The target was Cmr5, a CRISPR type III-B/RAMP module-associated protein from Electrothrix, possibly a single domain of it: MVEFSYQEPVYLALGQKMYEHFLTNKEKGNAVSILSDAMTVLRQLGTAGLNLWIDAKNTERGFIRDTLDKQKEATDRLGLGSRLTLPEAQDIDTAWSNLENLMRVLLYAKYYANTREKQE

The starting design was an 86-residue minibinder: LLFDSKLLKSDLESKSGRKLFSALKKAAKKIRKEFAAAGNDDLLEVVLTLQDAFQEIINEHPGVDEEAAQRIAKYVYSLGVTEFMQ

Backbone model:
């Protein structure tokens, strides 16, 4: 059985959903800055670090995790569990791939934010 | 016929590759029409629907080499998503 593995459009669509969710925040920061910082935290500290960073300012940053929890089918295809968890028993290559998937979603959300915020 | 991808051109020189390509294009067109008829503009939903359909179609064409099937499906999938966004 050949598994169709091209996920780029899923990352793009989730990124769009993530920016749309940001727009519903009561206390808005700068979406591009928030997403850039999230990508830096994810890259340096992994999903555990990102979770703590989100919790520290959940009102402003919570849209990131809430989007993924709300879109469970798509998030499951990325190898992410509830609240950005990675299965602890998975091998290193799979864990790295799952982190890269989340990084791509954040990148697309940042692109949407950048485009929309410049138009204003 | 196709873009500058030499590997994709080679994939489509075989009868089985062309059959897979045609089946994927037909499915993508059908799905786009169904979403339009329903008034459904949800990009994530169409993307997931296309993935499921393409997986089934690839499984129905086991004569196509795995790497070739992936290249063909990736190309058609990208076109289908782009057309949906238009």
């Amino acid at each position: 059985m050949v598994e169709f593995s091209y996920q780029e459009p899923v990352y793009l669509a989730l990124g769009q959903k993530m920016y749309e969710h940001f727009l519903t925040n009561k206390e808005k920061g700068n979406a591009v800055s928030i997403l850039s910082d999230a990508m830096t935290v994810l890259r340096q500290l992994g999903t555990a670090g990102l979770n703590l960073w989100i919790d520290a300012k959940n009102t402003e940053r919570g849209f990131i995790r809430d989007t993924l929890d709300k879109q469970k089918e798509a998030t499951d295809r990325l190898g992410l569990g509830s609240r950005l968890t990675l299965p602890e028993a998975q091998d290193i290559d799979t864990a790295w791939s799952n982190l890269e998937n989340l990084m791509r979603v954040l990148l697309y959300a940042k692109y949407y934010a950048n485009t929309r915020e410049k138009q204003e | 016929l196709l873009f500058d991808s030499k590997l994709l051109k080679s994939d489509l020189e075989s009868k089985s590759g062309r059959k897979l390509f045609s089946a994927l294009k037909k499915a993508a067109k059908k799905i786009r029409k169904e979403f339009a008829a329903a008034g459904n503009d949800d990009l994530l939903e169409v993307v997931l629907t296309l993935q499921d359909a393409f997986q089934e179609i690839i499984n129905e064409h086991p004569g196509v080499d795995e790497e070739a099937a992936q290249r063909i499906a990736k190309y058609v999938y990208s076109l289908g998503v782009t057309e949906f966004m238009q």

The site had two parts. An extended stretch of the target, M1 to Q7, offered exposed backbone and the rings of F4 and Y6. Beside it lay a helical surface, largely nonpolar from P9 to L14 and bordered by charged K17, E73 and R77. The binder met both mainly through helices 3 and 4.

All structures here were computed, and every effect reflects how a predicted interface was rated, with nothing measured. Each round made replacements in the incumbent, the best binder design so far.

## Round 1: L44M

Binder L44, in helix 3, lay against the target's A13, L14, K17, Q71 and A74. Replacing it with methionine was predicted to improve binding, and this design became the incumbent. M44 touched target A13, L14 and A74. With no new partners, the gain may have come from a flexible, unbranched chain fitting the same patch more comfortably.

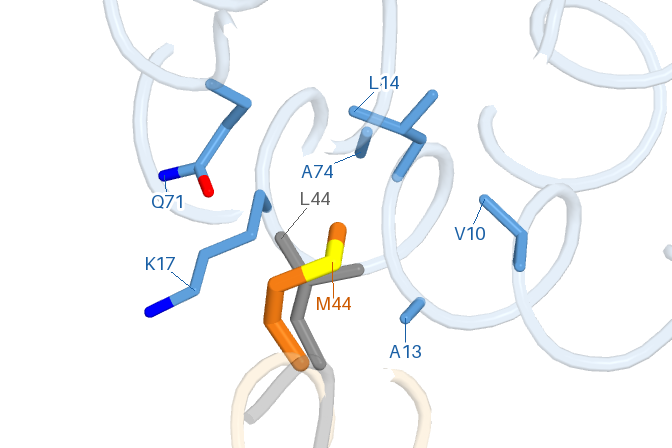
L44M near target A13, L14, K17 and A74, with the old side chain gray, the new one orange and target residues blue. Only one of the repeated predictions is pictured each time, with dashes for its possible hydrogen bonds; the text counts only contacts that most of the models share.

## Round 2: Q70H

In helix 4, binder Q70 hydrogen-bonded to the backbone of target E3 and S5 and rested on F4. Histidine was predicted to impair binding severely and was dropped. H70 touched target V2 and F4 but made neither hydrogen bond. An amide can donate and accept at once, and the ring probably could not reproduce that geometry.

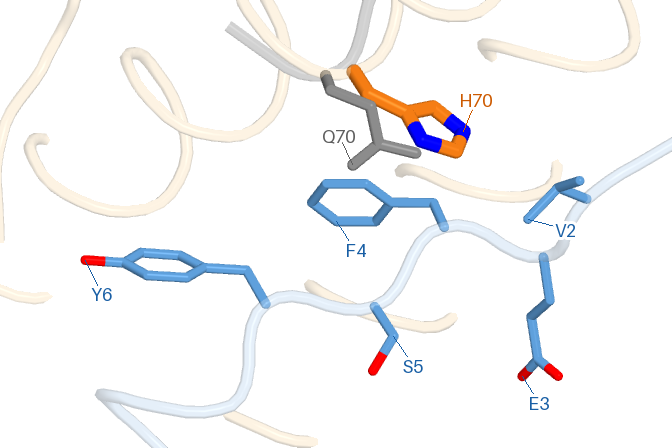
Q70H beside the target stretch from V2 to Y6.

## Round 3: Y77M

Binder Y77, also in helix 4, contacted target F4, Y6 and P9. The change to methionine was predicted to impair binding, so tyrosine stayed. M77 reached the same residues, but binder Q51 lost its contact with target F4 and its hydrogen bond to Q7. The broad, rigid ring may have supported this target segment better than a thin chain could.

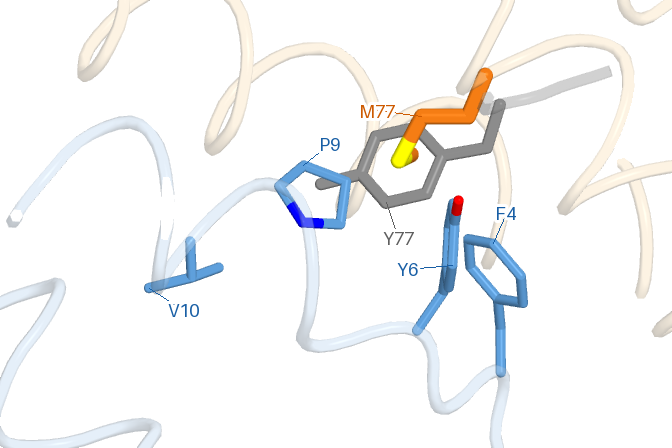
Y77M with target F4, Y6, P9 and V10.

## Round 4: L48Q

Glutamine replaced binder L48, which sat in helix 3 against target E73 and R77. Predicted binding was greatly impaired, and leucine was retained. The variant could not be placed reliably on the target, leaving its contacts unknown. Charged side chains have nonpolar stems, and leucine plausibly covered these in a way a polar amide could not.

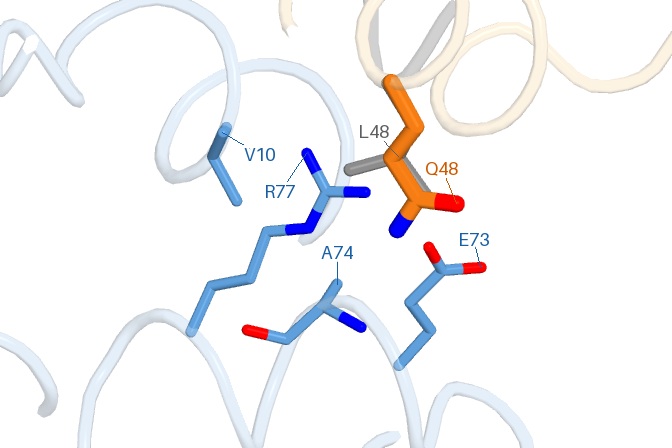
L48Q laid onto the earlier design's pose, near target E73, A74 and R77.

## Round 5: K74A

Binder K74, in helix 4, leaned on target Y6. Shortening it to alanine was predicted to improve binding, and K74A joined L44M in the incumbent. The alanine still touched that ring, while binder S78 gained a hydrogen bond to it and binder V47 reached target A13. Binder Q51 and Q55 lost contact with target F4 and E3, respectively. Removing a long, charged chain probably let the target's tyrosine settle against the helix.

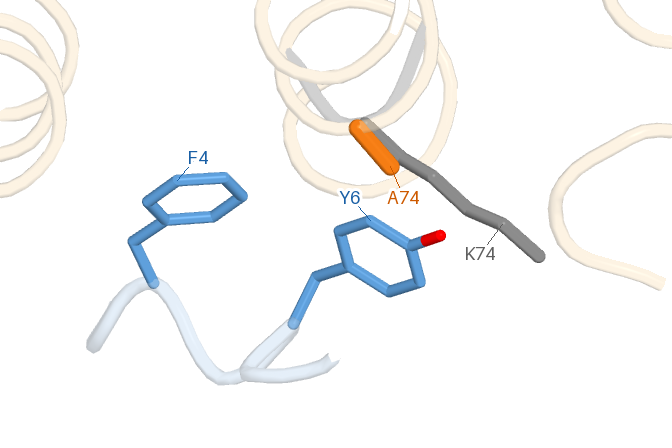
K74A next to target F4 and Y6.

## Round 6: D42K and A69M

Binder loop residue D42 formed a salt bridge with target K17, and binder A69 in helix 4 only grazed target V2. Together, the replacements left predicted binding about the same, and neither was kept. K42 had no stable partner, whereas M69 rested on target V2. Among other shifts, binder I58 lost that valine and binder S78 lost its bond to target Y6. Gains and losses may have cancelled, or each may have mattered little.

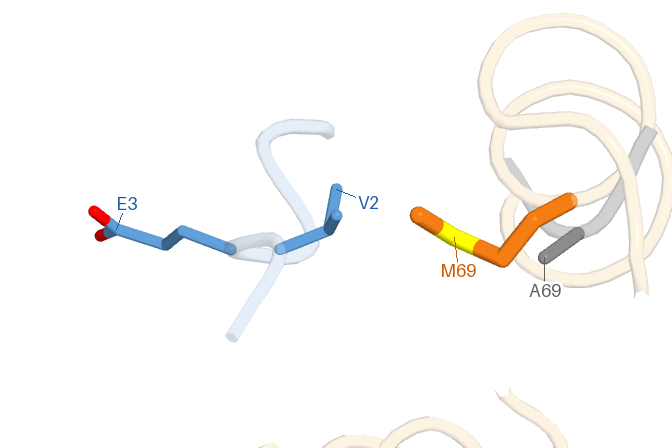
A69M beside target V2 and E3.

## Round 7: L43F

Early in helix 3, binder L43 touched target A13 and Q16. Phenylalanine there was predicted to impair binding sharply and was rejected. F43 lay on target L12 and A13, while binder V47 lost target A13 and binder S78 lost its bond to target Y6. The larger ring seems to have disturbed the seating of both helices.

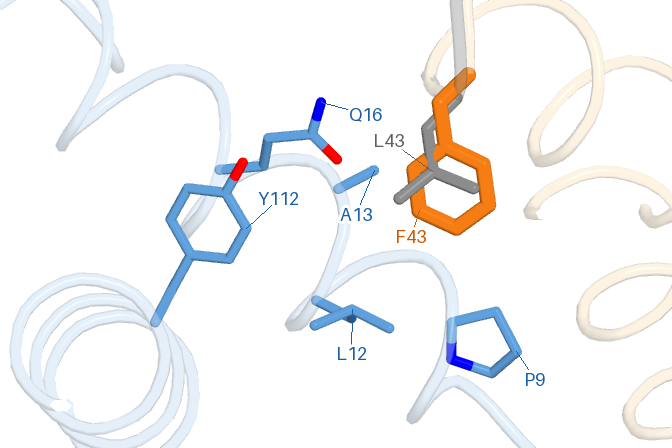
L43F among target L12, A13, Q16 and Y112.

## Round 8: L48R and V81P

Arginine replaced binder L48, the neighbour of target E73 and R77, and proline replaced binder V81, which met target P9 from helix 4. The pair was predicted to impair binding heavily and was discarded. No dependable complex emerged. Arginine might have repelled target R77, and proline might have distorted the helix, but their effects could not be separated.

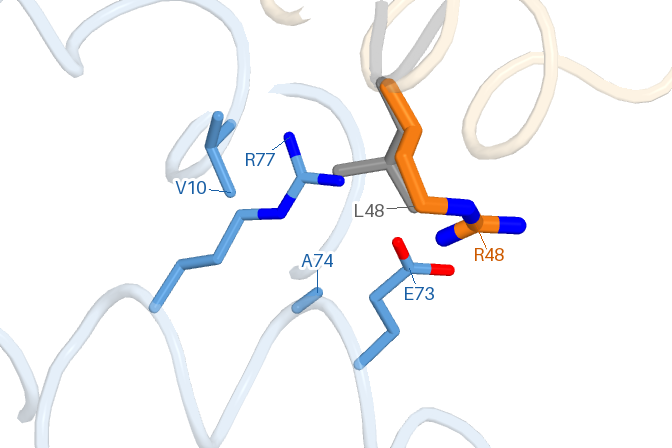
L48R overlaid on the earlier design's pose, with target V10, E73 and R77.

## Round 9: L2H

Binder L2, in the N-terminal loop, touched target Y6. Histidine made little difference to predicted binding, and the incumbent stood. H2 held no lasting contact with the target, which suggested that the leucine's contact had contributed little.

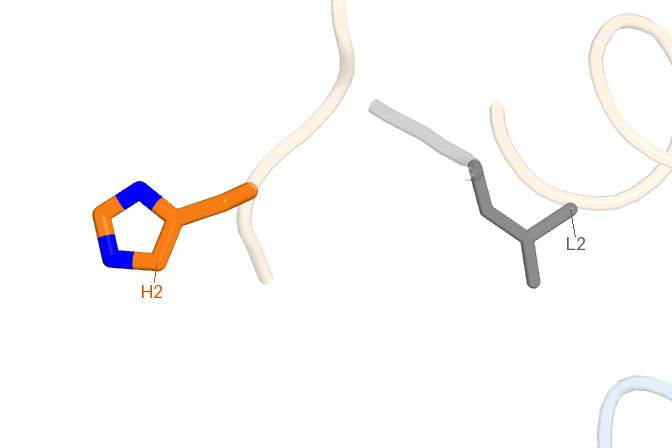
L2H, with the old binder laid onto the new pose and no target residue near enough to draw.

## Round 10: L43Q

Binder L43, against target A13 and Q16, was changed to glutamine. The prediction was a large impairment of binding, so leucine remained. The binder's position on the target became uncertain. Taken with L43F, this suggested that the spot over target A13 needed a side chain both nonpolar and moderate in size.

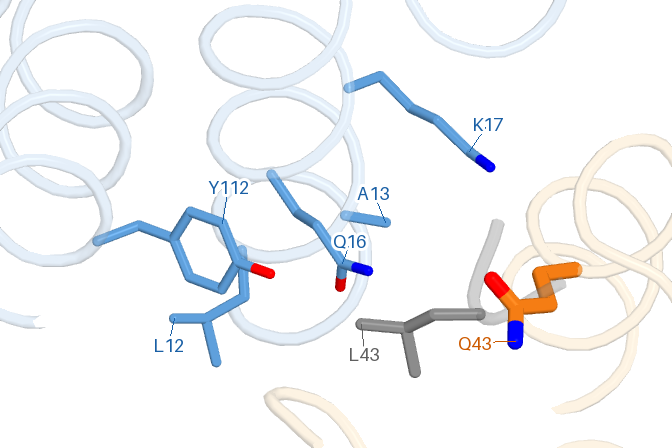
L43Q near target L12, A13, Q16 and K17.

## Round 11: F3Y and L48A

Binder F3 touched target Y6 from the N-terminal loop, and binder L48 covered target E73 and R77. Replacing both was predicted to impair binding greatly, and neither change was carried forward. There was no trustworthy arrangement to inspect. Losing leucine's bulk would fit the earlier results at position 48, although the added hydroxyl at position 3 could also have contributed.

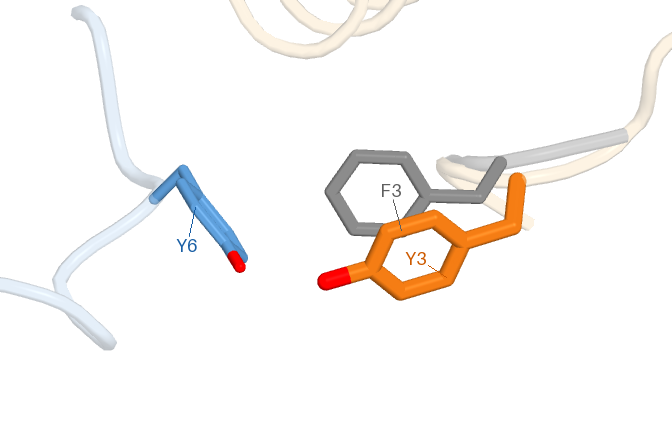
F3Y placed on the earlier design's pose, beside target Y6.

## Round 12: D52F

In helix 3, binder D52 formed a salt bridge with target R77 while lying near the like charge of target E73. Phenylalanine was predicted to impair binding strongly and was set aside. F52 found no steady partner, though binder Q51, Q55 and N59 picked up contacts. The salt bridge was apparently worth more than those gains and any relief from repulsion.

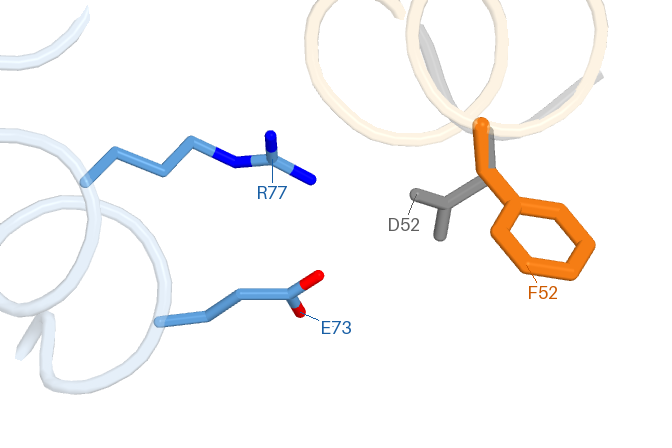
D52F with target E73 and R77.

## Round 13: L48W

Tryptophan took the place of binder L48 against target E73 and R77. Computed binding was severely impaired, leaving the incumbent unchanged. No reliable binding mode was found. Hydrophobic character alone seemed insufficient here, perhaps because the double ring was too large for the space.

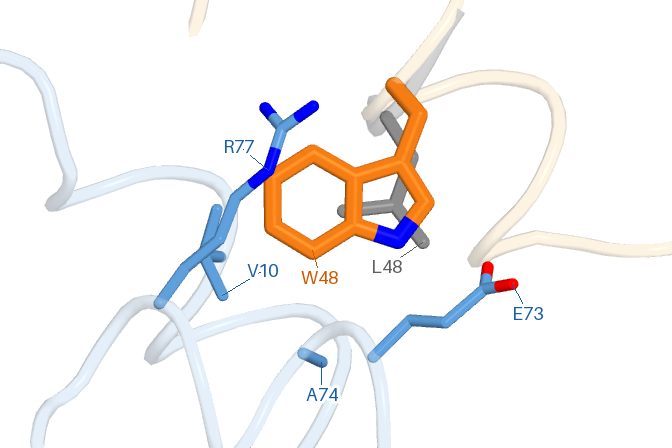
L48W near target V10, E73, A74 and R77.

## Round 14: L48K

The same binder leucine, resting on target E73 and R77, became lysine. This was predicted to impair binding by a wide margin and was not adopted. Again the placement was unresolved. Lysine could in principle have paired with target E73, but it also brought positive charge near R77. Every variant here was consistent with a need for leucine's particular nonpolar shape.

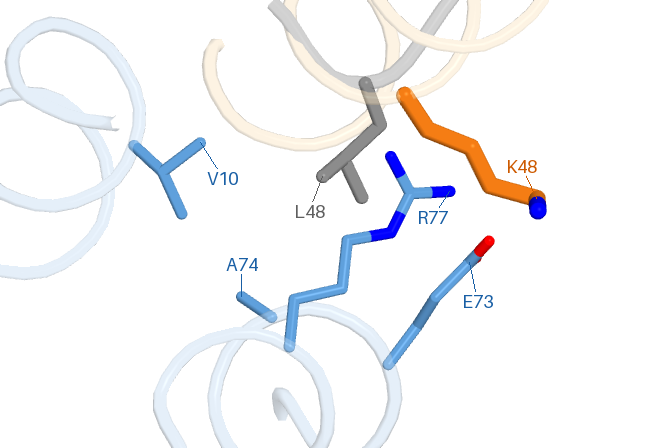
L48K superposed on the earlier design's pose, facing target E73 and R77.

## Round 15: I58W

Binder I58, further along helix 3, nestled against target V2 and F4. With tryptophan, binding was predicted to be greatly impaired, and isoleucine was kept. The complex was too uncertain for contacts to be read. The bulky ring probably crowded the space where the target's N-terminal stretch had lain.

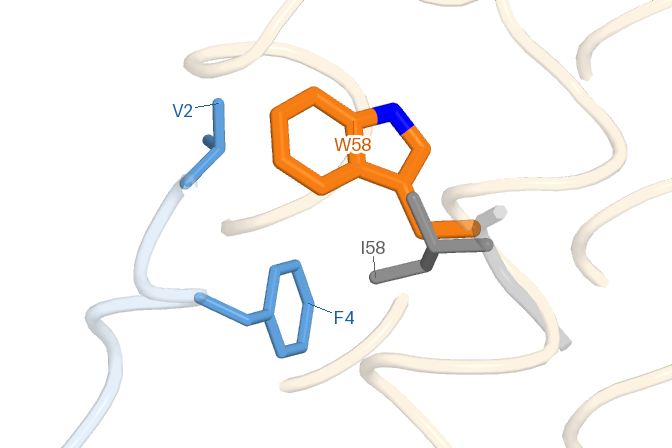
I58W beside target V2 and F4.

## Round 16: Q51H

From the middle of helix 3, binder Q51 hydrogen-bonded to target R77. Histidine was predicted to impair binding steeply, so the incumbent held. H51 touched target L78 instead. Binder M44, V47 and L48 lost target K17, A13 and E73, respectively, while the binder backbone at D41 and L43 bonded to target Q16. Exchanging the amide for a ring appeared to have shifted helix 3 into a poorer fit.

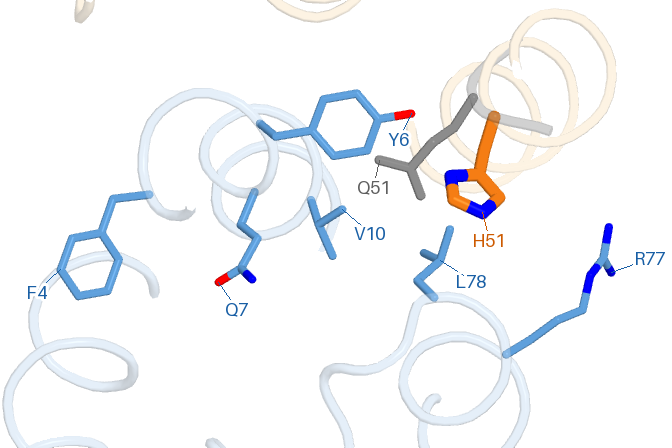
Q51H among target F4, Q7, R77 and L78.

## Round 17: D41N and Q70N

Binder loop residue D41 had no regular target partner, while binder Q70 touched target F4 and hydrogen-bonded to the E3 and S5 backbone and the S5 side chain. Asparagine at both positions was predicted to improve binding, and both entered the incumbent. N41 remained unengaged and N70 kept the same interactions, so the contacts did not explain the gain. A shorter, less mobile amide at 70 or the loss of charge at 41 might have helped, but neither was tested alone.

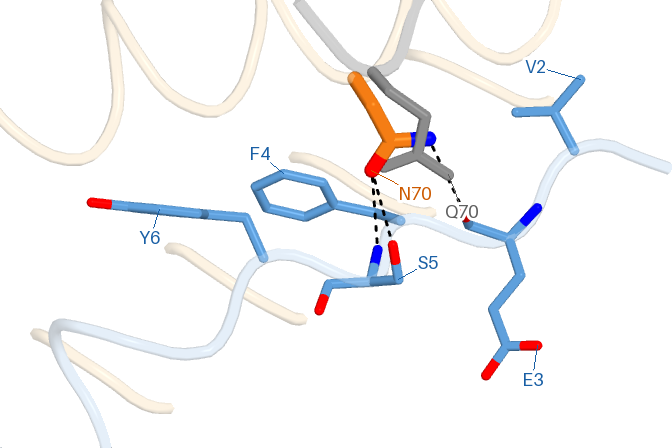
Q70N alongside target E3, F4 and S5.

## Round 18: A74R

The binder's A74, touching target Y6, was replaced with arginine. The longer residue was predicted to impair binding, and alanine stayed. R74 still met target Y6, but binder F3 and S78 lost their interactions with it, and binder V47 lost target A13. This partly reversed round 5, supporting the inference that long, positive side chains got in the way here.

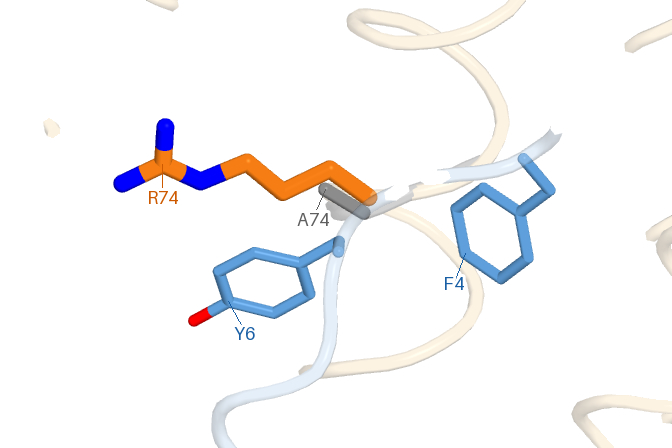
A74R next to target F4 and Y6.

## Round 19: D4N and A68S

Neither binder D4, in the N-terminal loop, nor binder A68, in helix 4, had a persistent target contact. Their replacement was predicted to leave binding essentially unchanged and was not retained. N4 and S68 also stayed clear of the target, probably explaining the indifference. Binder F3 lost its contact with target Y6 at no evident cost.

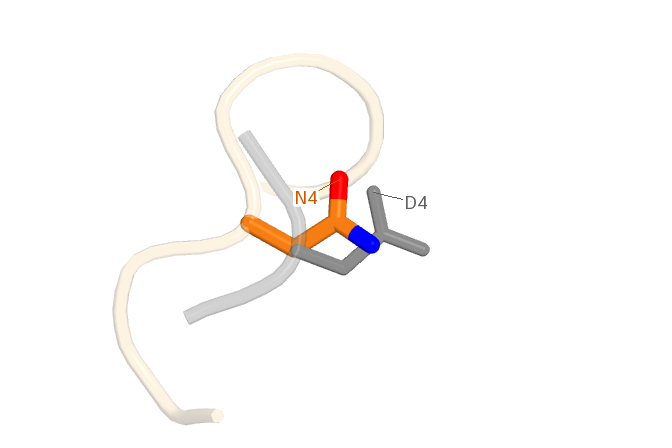
D4N, with no target residue close enough to be shown.

## The resulting design

The best design came from round 17 and carried D41N, L44M, Q70N and K74A. It was predicted to bind far better than the start, with a confidently modelled interface.

Its sequence was: LLFDSKLLKSDLESKSGRKLFSALKKAAKKIRKEFAAAGNNDLMEVVLTLQDAFQEIINEHPGVDEEAANRIAAYVYSLGVTEFMQ

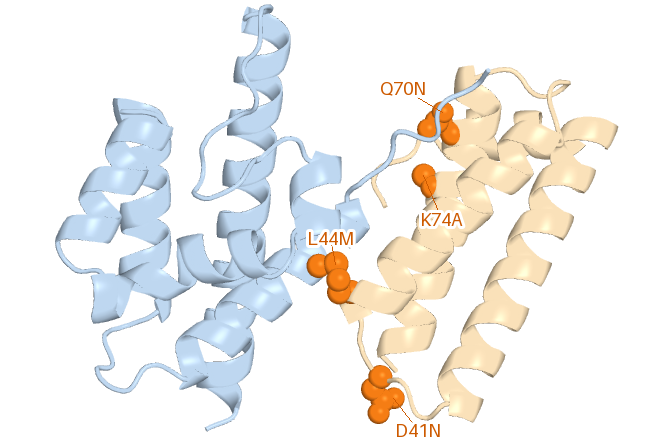
The final complex, with the target pale blue, the binder pale orange and side chains differing from the start as orange spheres.

## What the predictions favored

On the target's helical surface, the predictions favored medium-sized nonpolar side chains from the binder: leucine at 43, methionine at 44 and leucine at 48. Beside these, target R77 was best served by a hydrogen bond from binder Q51 and a salt bridge from binder D52.

Along the target's N-terminal stretch, they favored isoleucine at binder position 58 against target V2 and F4, an amide at 70 for the exposed backbone, and tyrosine at 77 against target F4 and P9. A small residue at binder position 74 suited target Y6. Binder V47, F54, Q55 and S78 also made contacts but were never varied.

The binder changes to avoid, by these predictions, were rings at 43, 48, 51, 52 and 70, tryptophan at 58, polar residues at 43 or 48, and long, positive side chains at 74. The binder's N-terminal loop appeared more forgiving, at least at positions 2 and 4.